# An antibody Fv against a Sphingomonas XRE family regulator

The starting antibody covered an arginine-rich helix and, beside it, a loop bearing an acidic side chain. This surface belongs to a DNA-binding XRE family transcriptional regulator from an unclassified Sphingomonas, possibly represented here by a single domain.

Target: MILIVRGATGNIAVDATAMDVRQRLGQNIRRLRRARGLAQEKFALQFGIDRTYVSGIERGARNPTVTIVQRFADALEVPIAELFAEHE

Starting antibody: VH: QVQLVESGGGSVQPGRSLRLSCEASGFTFSDYDMHWVRQPPGKGLEWVSSISPKGKTIAYADSVKGRFTISRDNARNSLYLQMNSLRLEDTAFYYCAKSTKLTGEESKAIDYWGQGTLVTVSS VL: QSVLTQPPSASGTPGQRVTISCSGSSSNIGDYGAYWYQQLPGTAPKLLIYRDNKRASGVPDRFSGSRSGTSASLAISGLRSEDEADYYCAAQDSSVAIGYVFGTGTKVTVL

Folding the sequences together gives this model.
Amino acid sequence: MILIVRGATGNIAVDATAMDVRQRLGQNIRRLRRARGLAQEKFALQFGIDRTYVSGIERGARNPTVTIVQRFADALEVPIAELFAEHE
Amino acid sequence: QVQLVESGGGSVQPGRSLRLSCEASGFTFSDYDMHWVRQPPGKGLEWVSSISPKGKTIAYADSVKGRFTISRDNARNSLYLQMNSLRLEDTAFYYCAKSTKLTGEESKAIDYWGQGTLVTVSS
Amino acid sequence: QSVLTQPPSASGTPGQRVTISCSGSSSNIGDYGAYWYQQLPGTAPKLLIYRDNKRASGVPDRFSGSRSGTSASLAISGLRSEDEADYYCAAQDSSVAIGYVFGTGTKVTVL
Repeated sequence: MILIVRGATGNIAVDATAMDVRQRLGQNIRRLRRARGLAQEKFALQFGIDRTYVSGIERGARNPTVTIVQRFADALEVPIAELFAEHE
Repeated sequence: QVQLVESGGGSVQPGRSLRLSCEASGFTFSDYDMHWVRQPPGKGLEWVSSISPKGKTIAYADSVKGRFTISRDNARNSLYLQMNSLRLEDTAFYYCAKSTKLTGEESKAIDYWGQGTLVTVSS
Repeated sequence: QSVLTQPPSASGTPGQRVTISCSGSSSNIGDYGAYWYQQLPGTAPKLLIYRDNKRASGVPDRFSGSRSGTSASLAISGLRSEDEADYYCAAQDSSVAIGYVFGTGTKVTVL
């Protein structure tokens, strides 16, 4: 299913069946953090990231900068692309 | 041909130290979590310690916490276990092991094991 | 320290089906699923099953796994003499970072 949304210069088509990229990022970060066996609080403390920000990103409630996304990839020791991998 | 070759086992008295080494080949060592798992002779498997690819996350079983230190040298494809304050109950075969990558999985399978090196702690 | 509980032994005659149970908890099998290892006498363990029911490469389809809640099961159909070994279940446990818990082990004997 394709949705048409208005952009600043015209219509932009988006795939409404695709998962929100923030939701995908958050789900992958949670999956990878759990695989490291780190609770949100311990992860936040160990890598110097605000705990409520970690929680917000995992819920898909935040739109972090690319630099912040890279910090998560580094902390989790995965390629940045893994943070956007599709689930099975 | 994944290969994991452990060394450094031997017989020691309680309270002494040993350092185990594991040399890896046949895969990109620096991409994988590595583990030590032990097995007392004639008994079951017990996880000992794990280390993430760049060493940022390390874990120990409660029974060894504070006495054992896991480390890795990615330039030498080597995994280590420094065992201090050894006790009788530390007597076991010690296996070096690797897990699969995190790609697409919530938990990683330990998919290849070395042949083990025997540590005997006795007076 | 957590441990997964298995029966100490199981047996069957060639061609029969043998089932091995593994009892865990919500913090391990419940959250992460179960893995199964075969250890032939005098050798290192070998991965059989990952993520409850997926066979590792090269493992015959007569080996199968399942999970229900916090318990897992390994079944060996068409039992052969070369299946005589120790079998361990395993799981990641949420109480330890990147750690594992292993089952108590089951010795399978082919009669």

Every structure, gain, loss and neutral result described here was calculated, not measured. Numbering is sequential along each chain. Antibody residues are labelled heavy-chain or light-chain, and unlabelled residues belong to the target. Each trial was made on, and compared with, the parent sequence, meaning the best design up to that point.

## CDR-H2 and the target's E77 loop

Trial 1 made heavy-chain S52->K, replacing a serine that hydrogen-bonded to E77. Computed binding went down sharply, and the complex could not be modelled reliably. Although lysine complements glutamate in charge, it may have been too long for a site suited to a small hydroxyl group.

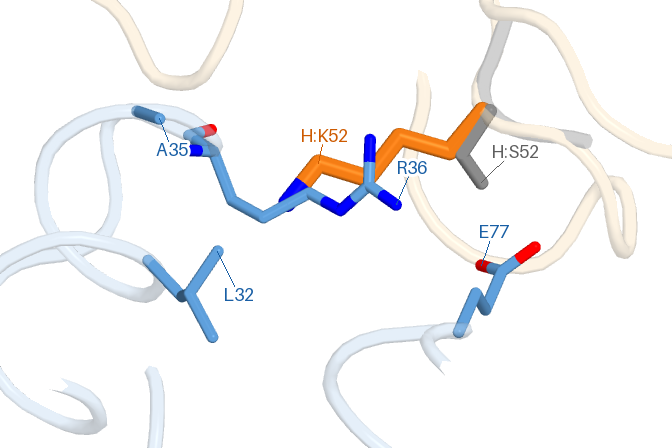
Heavy-chain S52->K near target R36 and E77, with the old side chain gray, the new one orange and the target's residues blue. Each close-up shows one of several predicted models, with close polar atoms joined by dashes; only those that persist from model to model count as bonds in the text.

Trial 2 combined heavy-chain S52->Y and P53->D, both at residues that touched E77. The pair was computed to be strongly unfavorable and left the binding mode uncertain. Tyrosine's bulk or repulsion between aspartate and E77 could have been responsible.

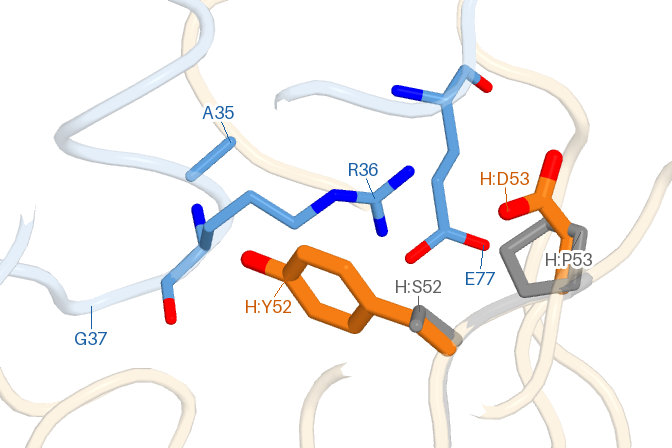
Heavy-chain S52->Y and P53->D near target R36 and E77.

## Loops around the target's helix

In trial 3, heavy-chain E106->S removed a CDR-H3 glutamate that lay against R31 and formed a salt bridge with R34. Computed binding was essentially unchanged. The serine made no lasting contact, while the backbone of light-chain D31 gained a hydrogen bond to R34. The salt bridge therefore seemed dispensable, but the edit was not kept.

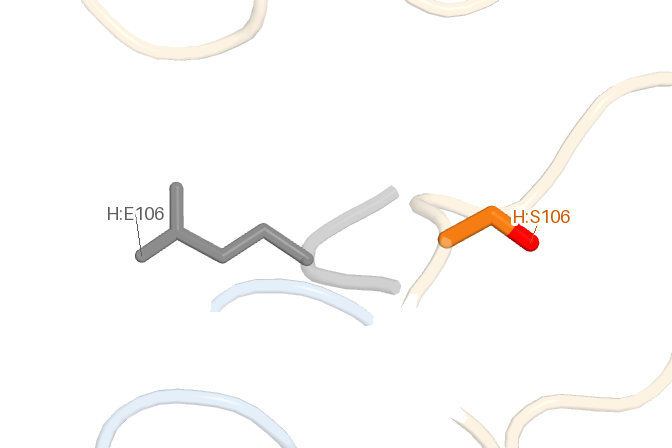
Heavy-chain E106->S, with no target residue near enough to show.

Trial 4 altered two neighbors of R36: heavy-chain D33->G removed its salt-bridge partner in CDR-H1, and light-chain I98->F enlarged a CDR-L3 side chain resting against it. Computed binding fell steeply, with no dependable structure. The arginine may have lost its countercharge, been crowded by the ring, or both.

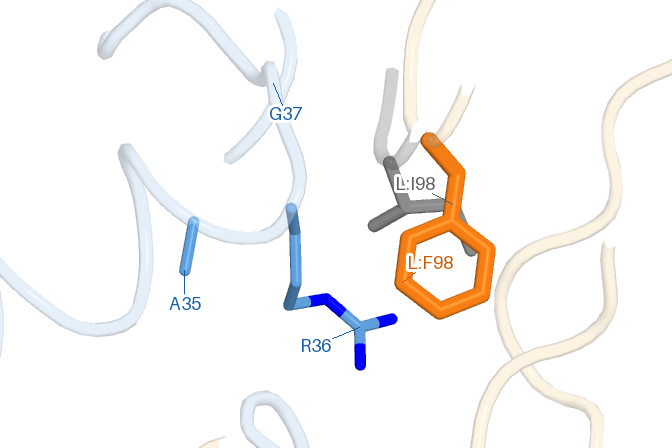
Light-chain I98->F near target A35, R36 and G37.

## The CDR-H2 tip and the light-chain loops

Trial 5 paired heavy-chain K56->M with light-chain Y32->I. The lysine had touched F47 and E77, hydrogen-bonded to Q46 and E77 through its own backbone, and bonded to the backbone of D74. The tyrosine had hydrogen-bonded to the backbone of R34. This combination was computed to be highly unfavorable, and its placement was unreliable. Neither new side chain could donate a hydrogen bond, which may explain the loss.

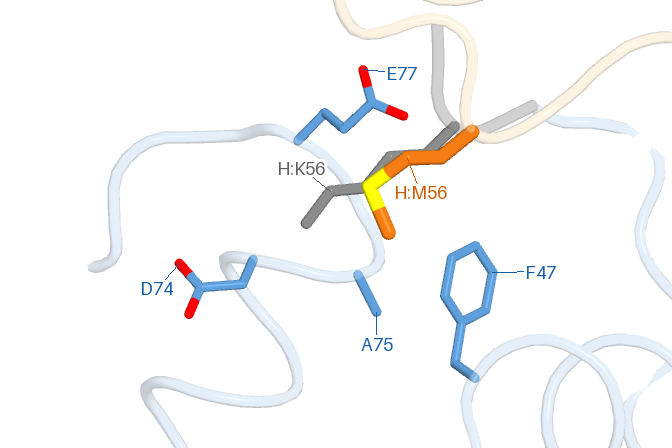
Heavy-chain K56->M near target F47, D74 and E77.

Trial 6 repeated heavy-chain K56->M, now with light-chain A97->L, at an alanine that only grazed G37. Computed binding went down, and the model was again uncertain. The lost lysine bond and the added bulk were both possible causes.

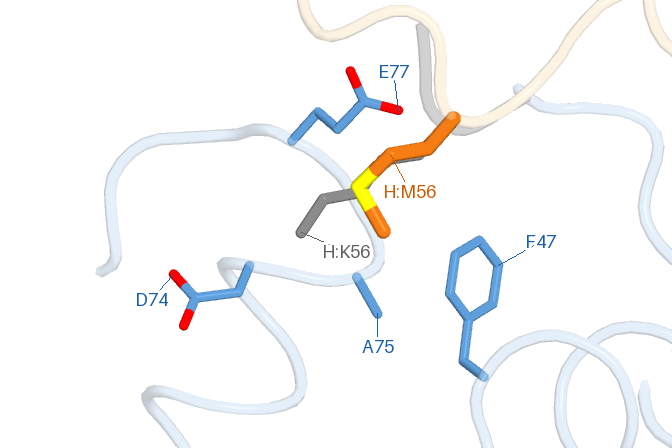
Heavy-chain K56->M near target D74, A75 and E77.

Trial 7 tested light-chain A97->L alone, at the same faint contact with G37. It was computed to be unfavorable and gave no trustworthy arrangement. Leucine may not have fitted beside the target's loop, so trial 6 could not be blamed on the methionine alone.

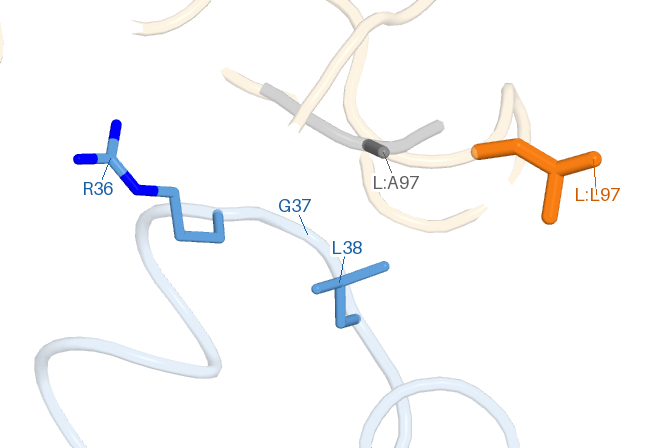
Light-chain A97->L near target R36, G37 and L38.

## Nonpolar contacts with the helix and loop

Heavy-chain L102->Q and light-chain I98->H, in trial 8, replaced side chains lying against L32 and R36, respectively. Computed binding dropped, and the new contacts could not be established. Both edits put polar groups where hydrocarbon had met the target, a plausible cost.

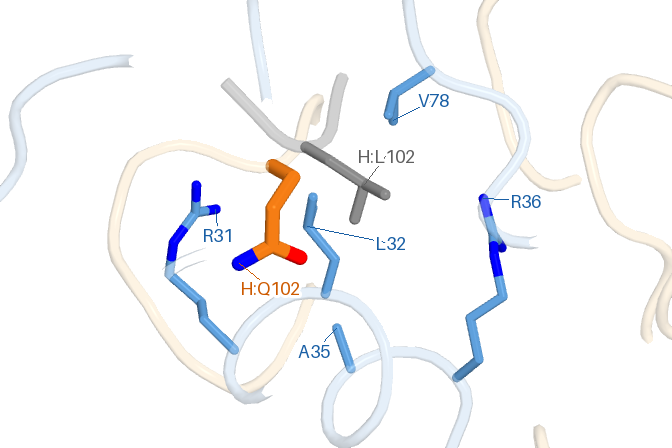
Heavy-chain L102->Q near target L32, R36 and V78.

Trial 9 joined heavy-chain P53->M, at the proline against E77, with light-chain D31->S, at an aspartate that brushed R34. The result was computed to be unfavorable. Without a credible model of the complex, the cause remained unclear.

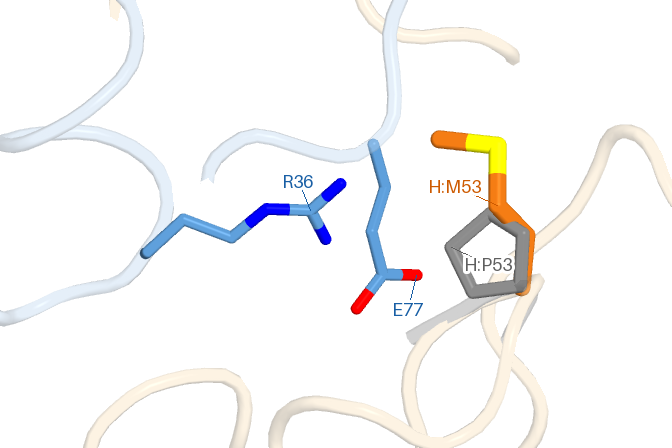
Heavy-chain P53->M near target R36 and E77.

## CDR-H2 between the helix and loop

Trial 10 made heavy-chain T57->H, at a threonine that rested against R36. Computed binding went up. The histidine kept that contact, reached F47 and E77, and hydrogen-bonded to the backbone of A75. Its polar ring probably helped by spanning neighboring parts of the surface. The edit entered the parent sequence.

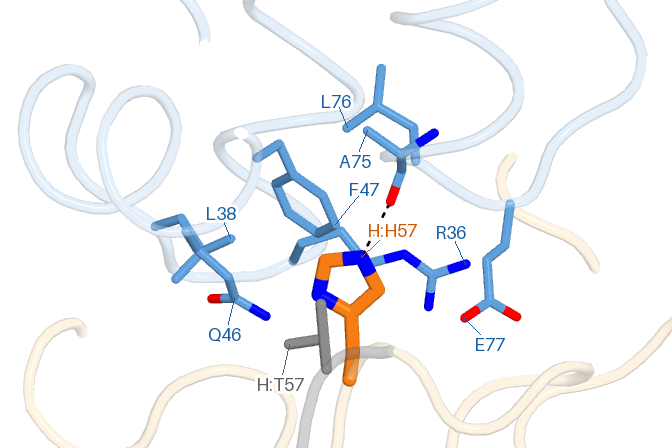
Heavy-chain T57->H near target R36, F47, A75 and E77.

Trial 11 combined heavy-chain K56->P, at the lysine bonded to Q46, D74 and E77, with heavy-chain S107->M, at a serine lacking any persistent contact. Computed binding went down markedly, and no reliable complex emerged. Proline has neither a backbone NH nor an amino group, so it may have disrupted those bonds, though its effect was not isolated.

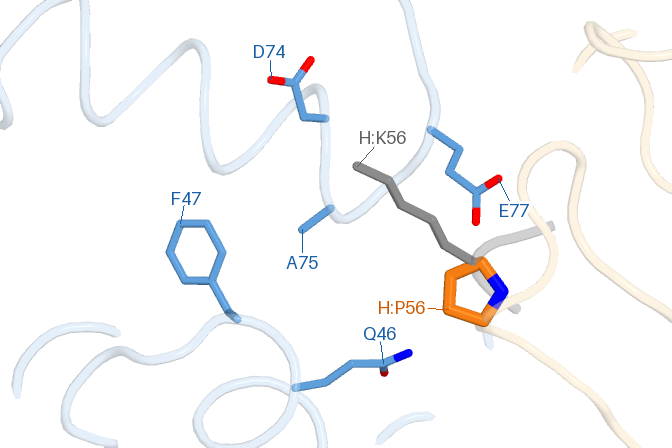
Heavy-chain K56->P near target Q46, D74 and E77.

## CDR-H3 and its neighbors

Trial 12 made heavy-chain G104->V and K108->L. The glycine had hardly reached H87, while the lysine lay against A35 and hydrogen-bonded to its backbone. The pair was computed to be favorable, and both edits were carried forward.

The valine contacted N28, L32, E82 and H87, with a hydrogen bond from its backbone to E82, and heavy-chain E105 came to rest against H87. The leucine only skimmed A35 and R36. Better packing could have helped, as could removing a positive charge near an arginine-rich helix.

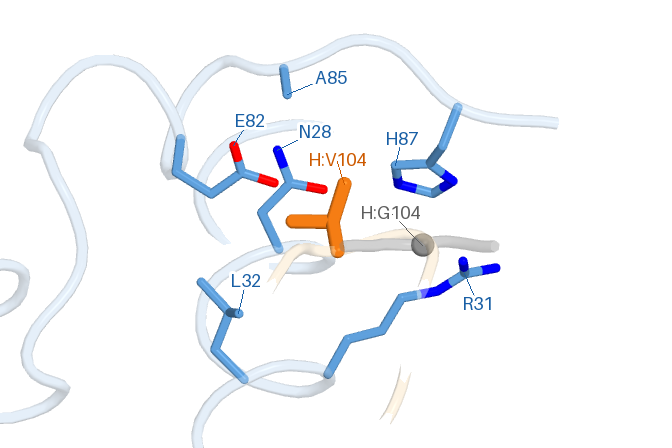
Heavy-chain G104->V near target N28, L32, E82 and H87.

Trial 13 coupled heavy-chain S52->Y, at the serine bonded to E77, with heavy-chain V104->F, at the valine among N28, L32, E82 and H87. Computed binding fell a long way, leaving the geometry unresolved. Either ring might have caused crowding, although every variant enlarging heavy-chain S52 had fared poorly.

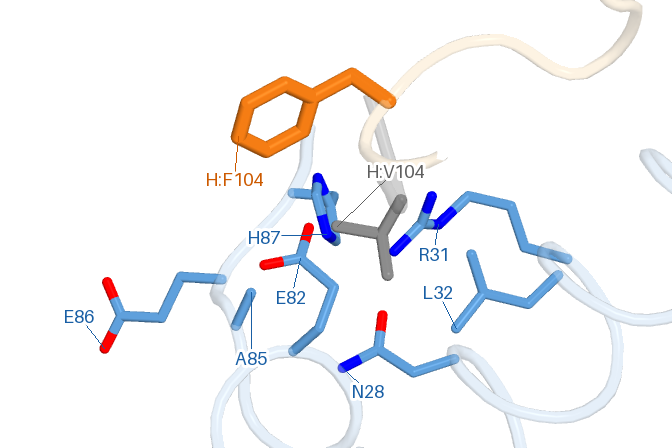
Heavy-chain V104->F near target N28, L32, E82 and H87.

In trial 14, heavy-chain D33->F removed the salt bridge to R36, and heavy-chain K56->R replaced the lysine contacting Q46, F47, D74 and E77. Together they were computed to be very unfavorable, with no dependable model. Arginine preserved the positive charge, which made the lost aspartate a reasonable suspect, but arginine's different shape could also have mattered.

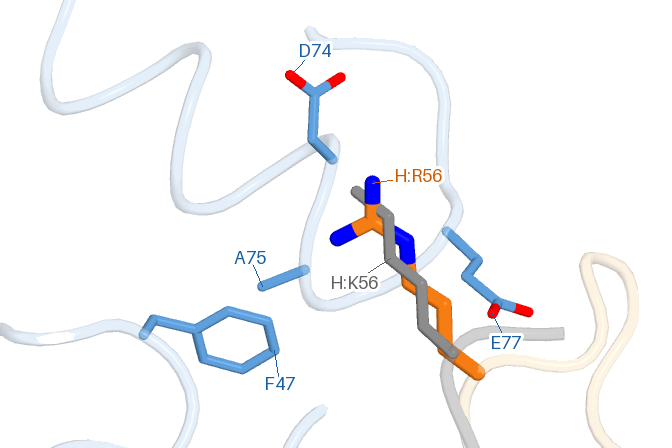
Heavy-chain K56->R near target F47, D74 and E77.

Trial 15 used heavy-chain V104->A to trim the side chain touching N28, L32, E82 and H87. The effect was computed to be neutral, and the parent sequence kept valine. Alanine held no stable contact, and nearby packing shifted: heavy-chain L102 exchanged V78 for A35, while heavy-chain T103 reached V78. Valine's contacts thus seemed replaceable and were unlikely to explain trial 12 by themselves.

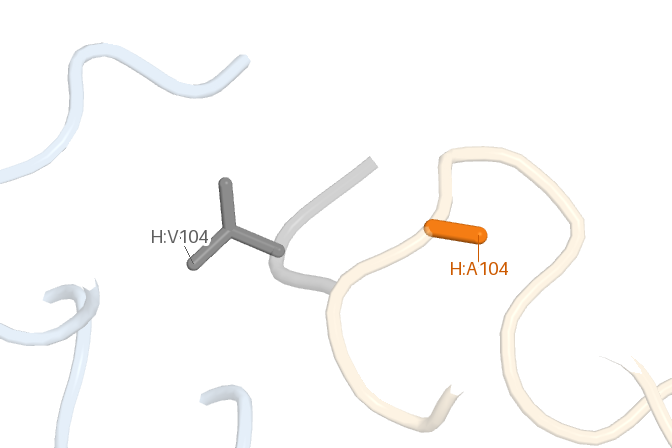
Heavy-chain V104->A, with no target residue within drawing range.

## The target's C-terminal tail, helix and loop

Trial 16 made heavy-chain E105->R, at the glutamate against H87, and light-chain I98->L, at an isoleucine that touched R36 and shared a backbone hydrogen bond with it. Computed binding rose, and both edits were retained. The arginine lay against H87 and E88, while the leucine contacted R36 and G37 without the backbone bond. A positive charge may have suited the acidic tail, or leucine's branching may have fitted better.

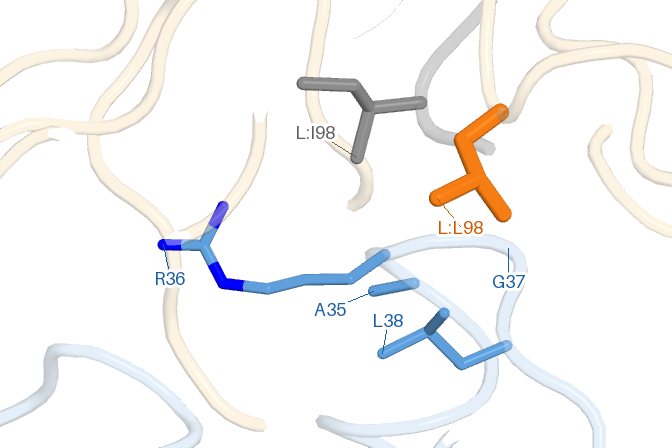
Light-chain I98->L near target R36, G37 and L38.

Trial 17 combined heavy-chain P53->K, at the proline against E77, with heavy-chain L102->Y, at a leucine touching L32, R36 and V78. These edits were computed to be favorable and joined the parent sequence.

The tyrosine kept leucine's contacts and added a hydrogen bond to the backbone of L32. The lysine hydrogen-bonded to E77 through its own backbone and also bonded to that residue's backbone. The backbone of heavy-chain G55 bonded to E77 too. These additions plausibly outweighed heavy-chain H57 losing contact with R36 and E77, and heavy-chain D33 approaching the like-charged E77. Neither edit was tested alone.

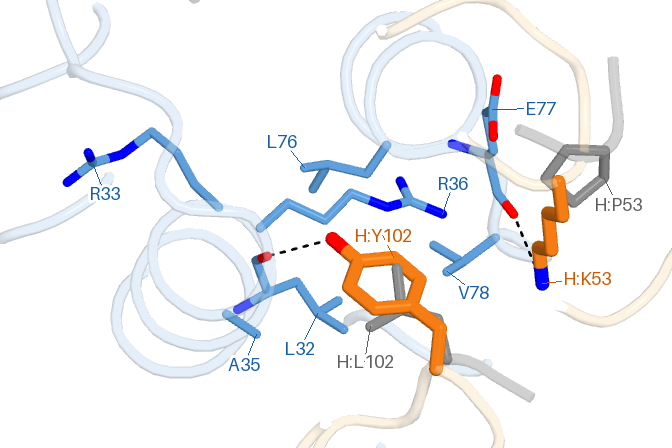
Heavy-chain L102->Y and P53->K near target L32, R36, E77 and V78.

## What the predictions favor

The best design overall carried heavy-chain P53->K, T57->H, L102->Y, G104->V, E105->R and K108->L, plus light-chain I98->L. Its computed binding was far above that of the starting antibody, and its interface was modelled with confidence.

Final antibody: VH: QVQLVESGGGSVQPGRSLRLSCEASGFTFSDYDMHWVRQPPGKGLEWVSSISKKGKHIAYADSVKGRFTISRDNARNSLYLQMNSLRLEDTAFYYCAKSTKYTVRESLAIDYWGQGTLVTVSS VL: QSVLTQPPSASGTPGQRVTISCSGSSSNIGDYGAYWYQQLPGTAPKLLIYRDNKRASGVPDRFSGSRSGTSASLAISGLRSEDEADYYCAAQDSSVALGYVFGTGTKVTVL

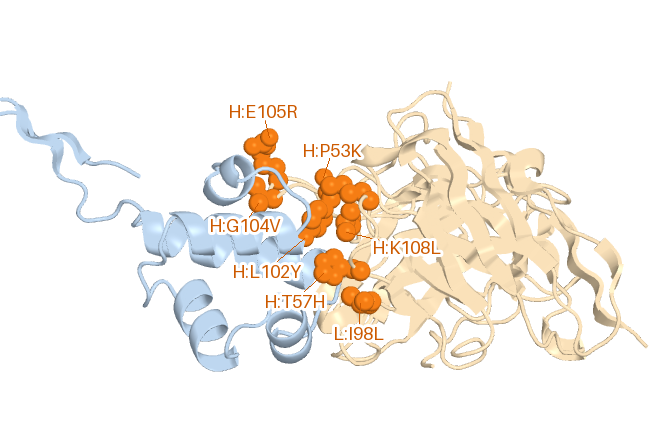
The final complex, with the target pale blue, the antibody pale orange and side chains that differ from the start as orange spheres.

The predictions favored an interface built around the target's E77 and R36. At E77, they favored a small hydroxyl at heavy-chain 52 and hydrogen bonds from the adjoining CDR-H2 backbone. Lysines at heavy-chain 53 and 56 and histidine at 57 bonded to the target's backbone nearby. At R36, they favored an acidic heavy-chain 33 and aliphatic side chains at heavy-chain 108 and light-chain 98.

Farther along, the preferred design had tyrosine at heavy-chain 102, combining packing with a hydrogen bond at L32, and arginine at heavy-chain 105, facing the acidic tail. Heavy-chain 104 accepted valine or alanine, and heavy-chain 106 did not need its salt bridge.

The clearest things to avoid were long side chains at heavy-chain 52 and leucine at light-chain 97. Replacing heavy-chain D33 or K56, or putting a ring at light-chain 98, also looked risky, although that evidence came only from paired edits.